# Exploring a minibinder's interface with a Pseudomonas DUF416 protein

The target was a DUF416 family protein from Pseudomonas, possibly a single domain of it. The site spanned several helices and adjoining loops, mixing acidic, aromatic and aliphatic side chains.

Target sequence: MKKLDHNSKIQFCALAAERLNLIFGKFSKKYKFPESDYKKLIEFCFEASLGQADNVMAGRLLETFEALIPDTEDYSDALVDQAQCAFICTYYCLSHIKNPEQKIAEYALQKVSEAIDILGYESGDSEAVALEEKKWNEELLEYFRKHAPLSAGDLSALRNLNQNHLIPVV

The starting 74-residue minibinder: MSSRRLLRRSSWKVHKEIFLALLAAERGDLAPVERVAERHPDVMGAALEVGYGSPEIRRQAMEAVEAYRRLRRR

All structures and binding changes here were computed, and none was measured in the lab. Each trial mutated the best binder so far, called the reference, and was compared with it. Mutated positions always belong to the binder, and their contact partners to the target.

## Trial 1: arginine 9 to isoleucine, lysine 16 to glutamate

This pair was predicted to destabilize the complex severely, leaving no reliable pose. Arg9, in helix 1, had formed a salt bridge with target Asp81, and Lys16, in helix 2, with Glu66. Isoleucine cannot pair with an acid, and glutamate would probably repel one.

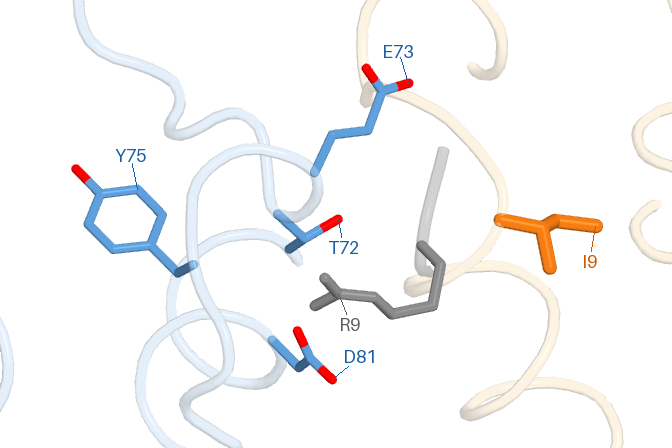
Arginine 9 to isoleucine, overlaid on the earlier pose near Thr72 and Asp81, with the old side chain gray, the new orange and target residues blue. In every panel, a dashed line is a polar contact in that particular model; some don't hold up in repeat predictions, and the text doesn't count them.

## Trial 2: arginine 4 to histidine, histidine 15 to aspartate, serine 54 to tryptophan

These mutations were expected to hurt badly, and no dependable pose emerged. Arg4 had paired with target Asp117, while His15 lay against Ile88 and hydrogen-bonded to Lys111. Burying aspartate beside Ile88 could be costly. Loop residue Ser54 had only grazed Lys103.

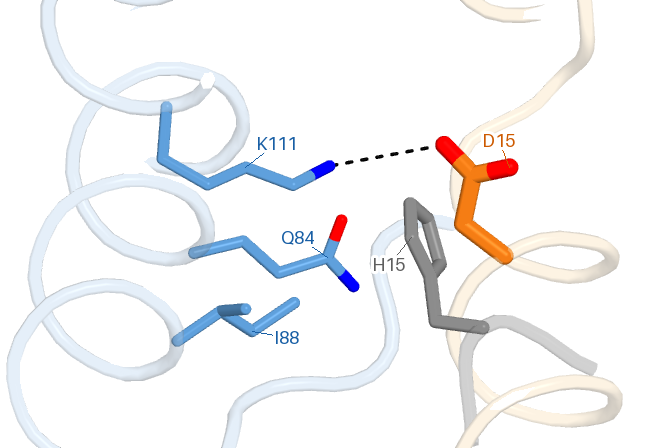
Histidine 15 to aspartate, near target Gln84, Ile88 and Lys111.

## Trial 3: serine 3 to arginine, arginine 8 to tyrosine, alanine 64 to isoleucine

This set was predicted to stabilize the complex greatly and became the reference. In helix 1, Tyr8 traded arginine's salt bridge with target Asp117 for a hydrogen bond, kept Ile118 and Tyr121, and added packing against Glu114 and Asp117. The broad ring plausibly filled this patch better. Positions 3 and 64 made no lasting contact, though their contribution could not be excluded.

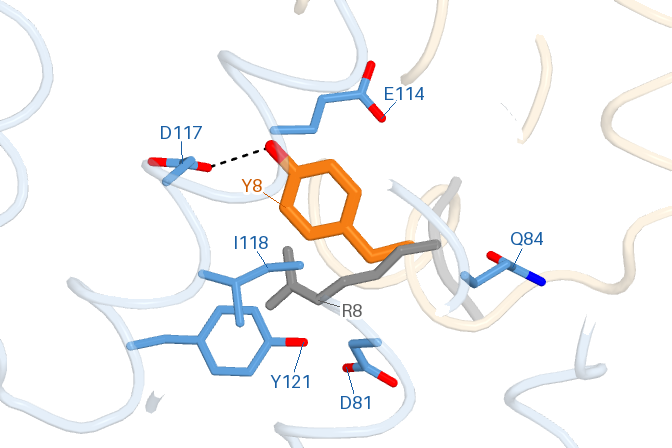
Arginine 8 to tyrosine, among target Glu114, Asp117, Ile118 and Tyr121.

## Trial 4: serine 11 to aspartate, serine 54 to glycine

Predicted stability was essentially unchanged, so the reference stayed. Loop residue Asp11 packed against target Asp71 and Glu73 but brought like charges together, effects that may have cancelled. Position 54 still barely reached Lys103.

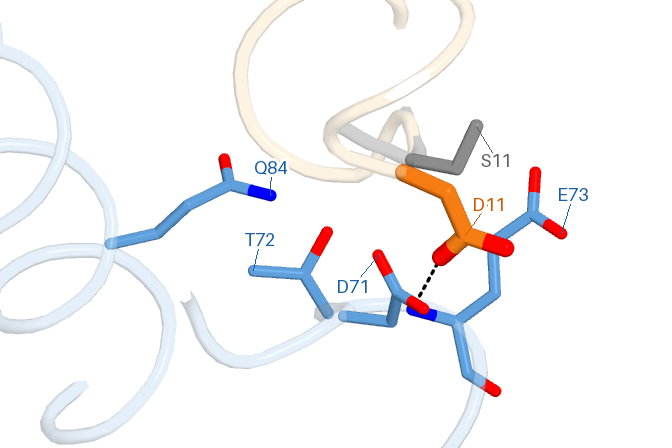
Serine 11 to aspartate, beside target Asp71 and Glu73.

## Trial 5: serine 11 to glycine, tryptophan 12 to tyrosine, leucine 22 to isoleucine

A large destabilization was predicted. In helix 2, Tyr12 kept tryptophan's contacts with target Glu66, Ile69 and Ile88, but lost Tyr91, Tyr92 and a backbone hydrogen bond to Asp71. The smaller ring probably underfilled this pocket. Contacts at positions 11 and 22 were unchanged, although glycine may have loosened the loop.

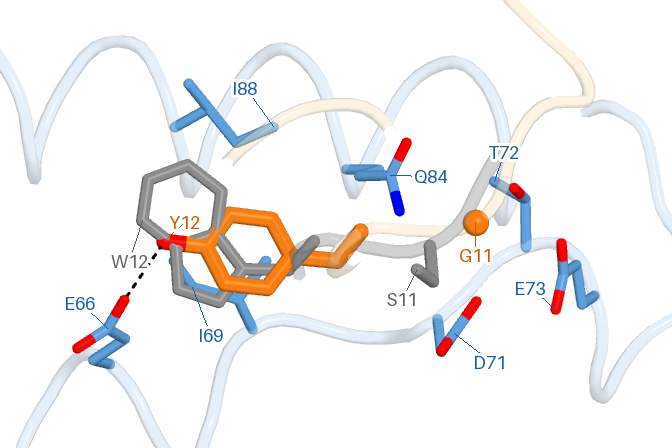
Tryptophan 12 to tyrosine and serine 11 to glycine, near target Glu66, Ile69, Glu73 and Ile88.

## Trial 6: leucine 7 to glycine, tryptophan 12 to methionine, valine 50 to leucine

The combination was expected to hurt greatly and gave no trustworthy pose. Methionine lacks the broad ring and hydrogen-bond donor that Trp12 offered its pocket, and glycine could weaken helix 1. Val50, in helix 4, had reached target Gln110 through its backbone.

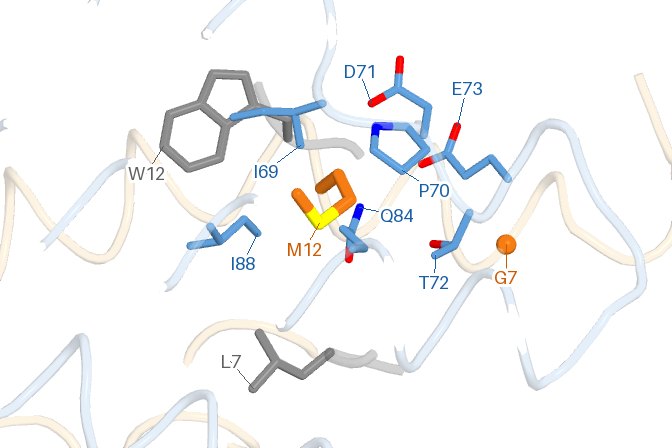
Tryptophan 12 to methionine and leucine 7 to glycine, overlaid on the earlier pose near target Ile69, Asp71 and Ile88.

## Trial 7: methionine 44 to leucine, tyrosine 68 to glutamine

These mutations were expected to help, and joined those of trial 3 in the reference. Neither position, in helices 4 and 5 respectively, steadily touched the target before or after, so contacts did not explain the gain.

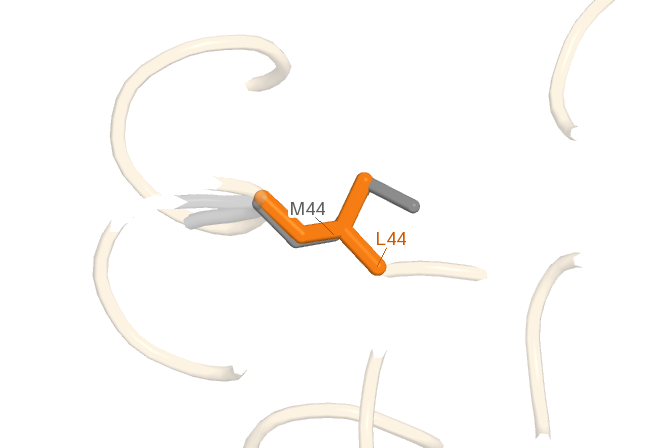
Methionine 44 to leucine, with no target residue close enough to draw.

## Trial 8: tyrosine 8 to isoleucine, arginine 9 to phenylalanine, glutamate 26 to aspartate

The complex was predicted to be far less stable. Ile8 lost target Asp117 and Tyr121. Phe9 packed against Asp81 and Tyr121 but could not supply arginine's salt bridge or its hydrogen bonds to the Thr72 and Tyr75 backbone. In helix 2, Asp26 left Lys103 and sat near the like-charged Glu101.

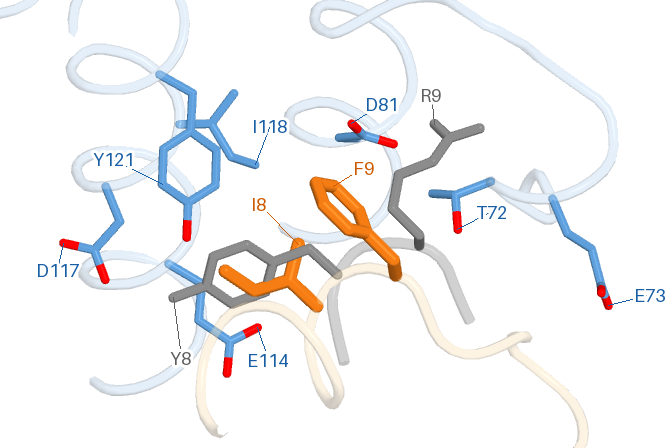
Tyrosine 8 to isoleucine and arginine 9 to phenylalanine, near target Asp81, Glu114 and Ile118.

## Trial 9: glutamate 26 to serine, arginine 27 to glutamine, tyrosine 52 to aspartate

Together these were expected to hurt substantially. Helix 2 lost Glu26's packing against target Lys103 and Arg27's salt bridge with Glu101. Loop residue Tyr52 had rested on Tyr107 and Gln110 and hydrogen-bonded to Glu114; aspartate offered Glu114 only a like charge.

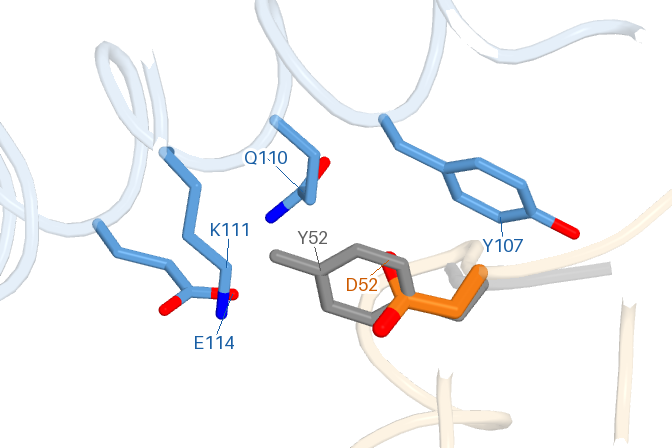
Tyrosine 52 to aspartate, near target Tyr107, Gln110 and Glu114.

## Trial 10: arginine 9 to isoleucine, lysine 16 to tyrosine, leucine 23 to methionine

Severe destabilization was predicted, without a credible pose. As in trial 1, the positive charges facing target Asp81 and Glu66 were removed, a likely cause. Methionine may also have disturbed Leu23's fit against Ile104 and Tyr107.

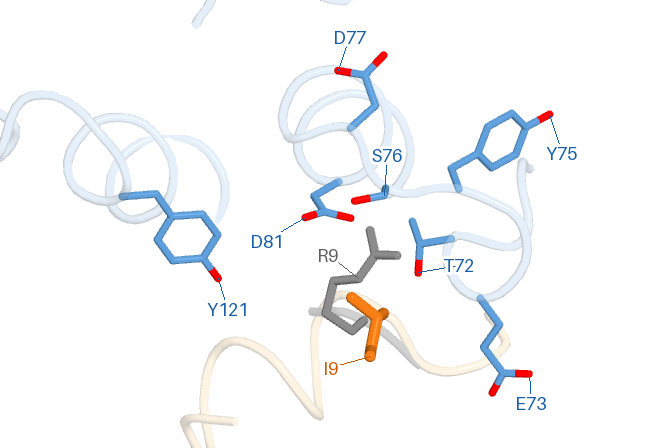
Arginine 9 to isoleucine, near target Thr72, Tyr75 and Asp81.

## Trial 11: methionine 1 to tyrosine, tyrosine 8 to isoleucine, valine 50 to glutamine

This trio was expected to do considerable harm. Both the N-terminal residue and position 8 lost hold of target Asp117 and Tyr121. Gln50 added packing against Gln110 and a hydrogen bond to Asp117, apparently too little to compensate.

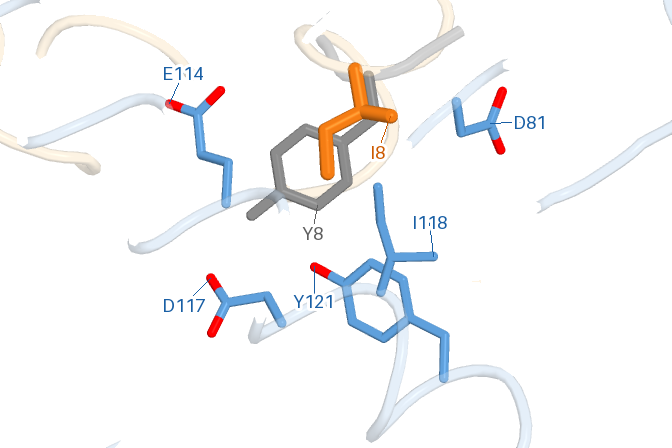
Tyrosine 8 to isoleucine, near target Glu114, Asp117, Ile118 and Tyr121.

## Trial 12: lysine 16 to arginine, phenylalanine 19 to histidine

The predicted effect was neutral, and the reference was retained. Arg16 preserved the salt bridge with target Glu66. One helical turn along, His19 lost Ile104 but stayed against Tyr92 and Tyr107 and hydrogen-bonded to Tyr92. Keeping both a charge and a ring seemed sufficient.

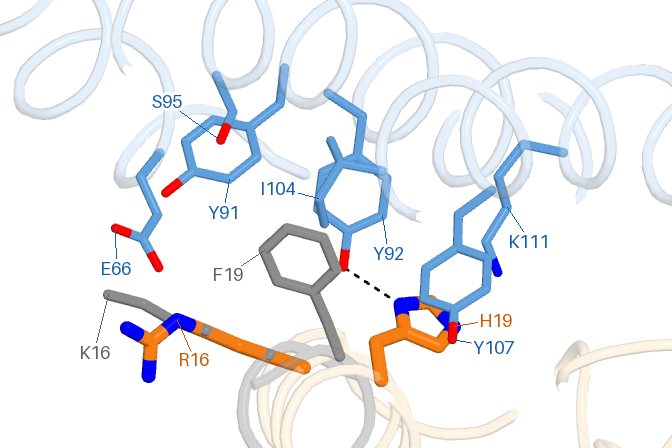
Phenylalanine 19 to histidine and lysine 16 to arginine, near target Glu66, Tyr92 and Tyr107.

## Trial 13: arginine 9 to lysine, glutamate 26 to leucine

The pair was predicted to destabilize the complex markedly. Lys9 still paired with target Asp81 but lost the hydrogen bonds to the Thr72 and Tyr75 backbone, suggesting that arginine's branched tip offered more than charge. Leu26 only brushed Lys103 and may have shared the blame.

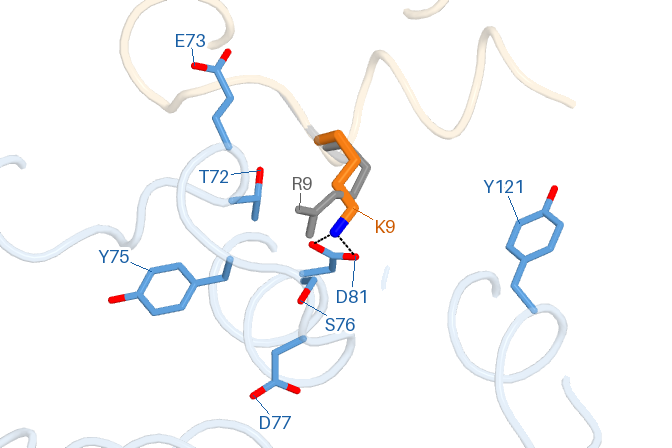
Arginine 9 to lysine, near target Thr72, Tyr75 and Asp81.

## Trial 14: lysine 16 to arginine, phenylalanine 19 to tyrosine, tyrosine 52 to phenylalanine

A steep loss of stability was predicted. Arg16 kept target Glu66, and Tyr19 added Tyr91 and a hydrogen bond to Ser95. However, Phe52, lacking the hydroxyl, lost Glu114, while binder Arg4 and Tyr8 lost their polar links to Asp117. Those losses may have outweighed the added contacts.

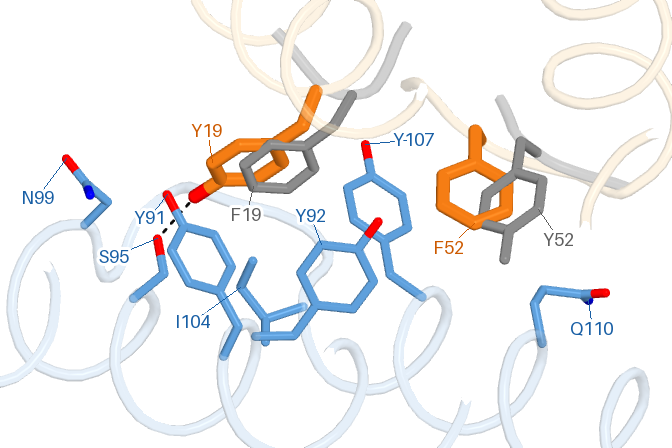
Phenylalanine 19 to tyrosine and tyrosine 52 to phenylalanine, near target Tyr92, Ser95 and Tyr107.

## Trial 15: arginine 5 to isoleucine, arginine 9 to threonine, arginine 27 to valine

Removing these arginines was expected to hurt heavily. Ile5, in helix 1, still leaned on target Tyr121, but Thr9 kept only its own backbone's bond to Thr72, and Val27 lost Glu101. The missing salt bridges probably mattered on this acidic surface.

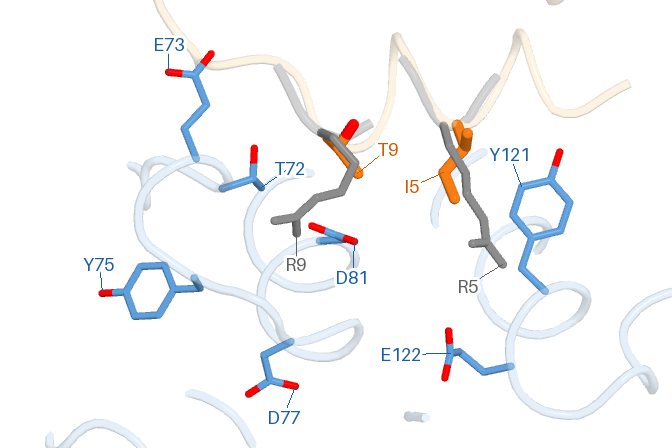
Arginine 9 to threonine and arginine 5 to isoleucine, near target Thr72, Asp81 and Tyr121.

## Trial 16: arginine 9 to leucine, tyrosine 52 to asparagine

The mutations were predicted to destabilize the complex strongly, and the pose shifted. Leu9 lost target Asp81 and Tyr75. Asn52 still hydrogen-bonded to Glu114 but no longer packed against Tyr107 or Gln110. A new salt bridge from binder Glu26 to Lys103 apparently could not make up the difference.

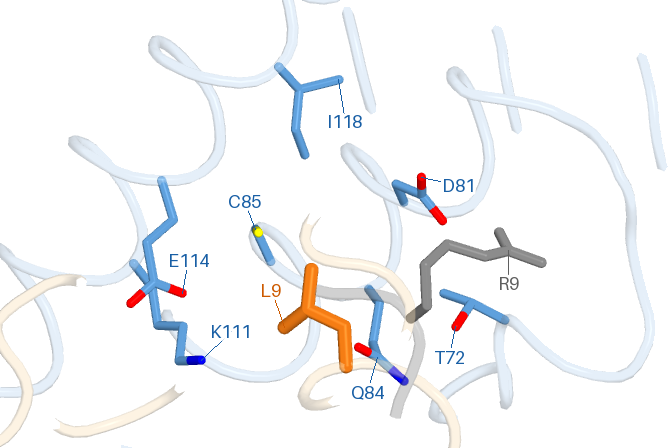
Arginine 9 to leucine, near target Thr72, Asp81 and Gln84.

## Trial 17: serine 10 to glutamine, leucine 23 to phenylalanine

This pair was expected to hurt. Loop residue Gln10 retained its backbone bonds to target Thr72 and Gln84. Phe23 extended its packing to Gln102 and Lys103, but binder Glu26 and Arg27 lost their partners, perhaps crowded out by the ring.

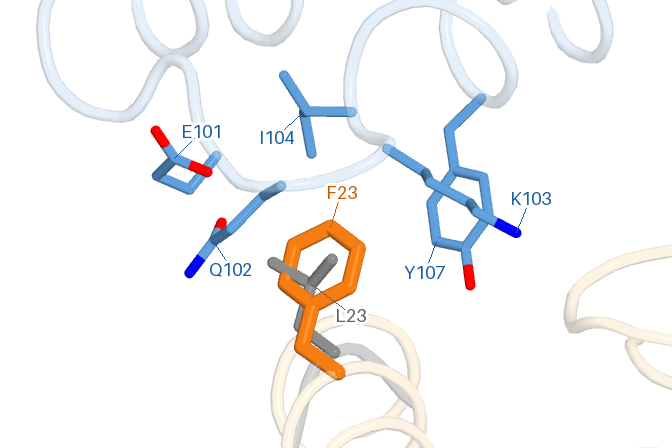
Leucine 23 to phenylalanine, near target Gln102, Lys103, Ile104 and Tyr107.

## Trial 18: histidine 15 to phenylalanine, leucine 23 to isoleucine

Predicted stability fell sharply. Phe15 gave up hydrogen bonds to target Gln84 and Lys111 and packed against Tyr92, which binder Trp12 lost. Ile23 slipped from Ile104 and Tyr107 to Glu101, a poorer partner for a nonpolar side chain.

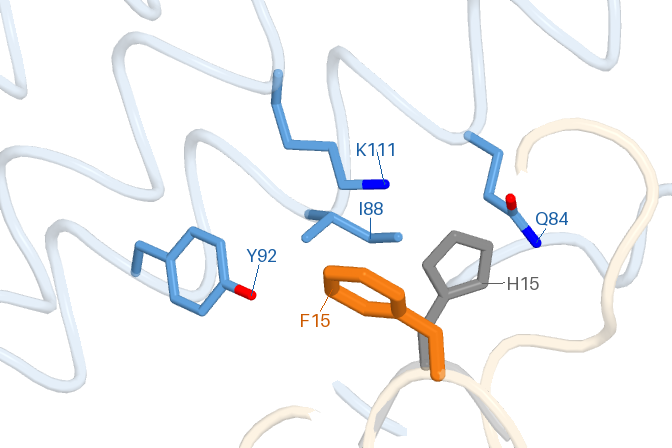
Histidine 15 to phenylalanine, near target Gln84, Ile88, Tyr92 and Lys111.

## What this target wants from a binder

The best design was the reference from trial 7, carrying Arg3, Tyr8, Leu44, Ile64 and Gln68. Its modelled interface was confident, and its complex was predicted to be far more stable than the starting one.

Final sequence: MSRRRLLYRSSWKVHKEIFLALLAAERGDLAPVERVAERHPDVLGAALEVGYGSPEIRRQAMEIVEAQRRLRRR

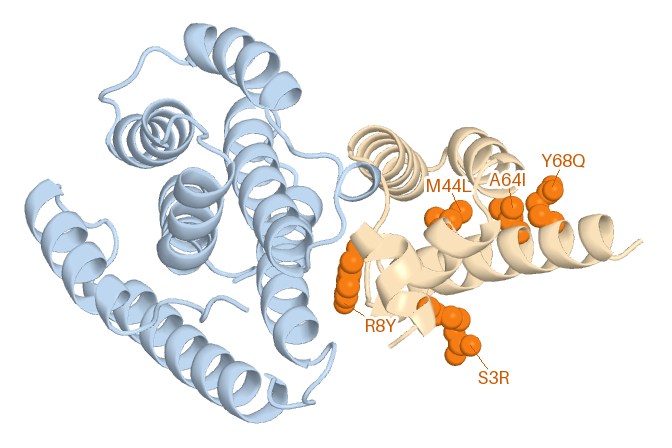
The final complex, with the target pale blue, the binder pale orange and the changed side chains as orange spheres.

Because mutations always came in groups, individual preferences remained inferences. The predictions favored aromatic anchors on the binder: Tyr8 against target Ile118 and Tyr121, Trp12 among Ile69, Ile88, Tyr91 and Tyr92, and Tyr52 combining packing on Tyr107 with a hydrogen bond to Glu114. Position 19 accepted phenylalanine or histidine, and leucine suited position 23.

Around these, they favored Arg9 for target Asp81 and the nearby backbone, lysine or arginine at 16 for Glu66, His15 for Gln84 and Lys111, and Glu26 and Arg27 for Lys103 and Glu101. They argued against replacing Arg9, shrinking the anchors, placing acids at 16 or 52 opposite target glutamates, and giving up established polar bonds for extra packing.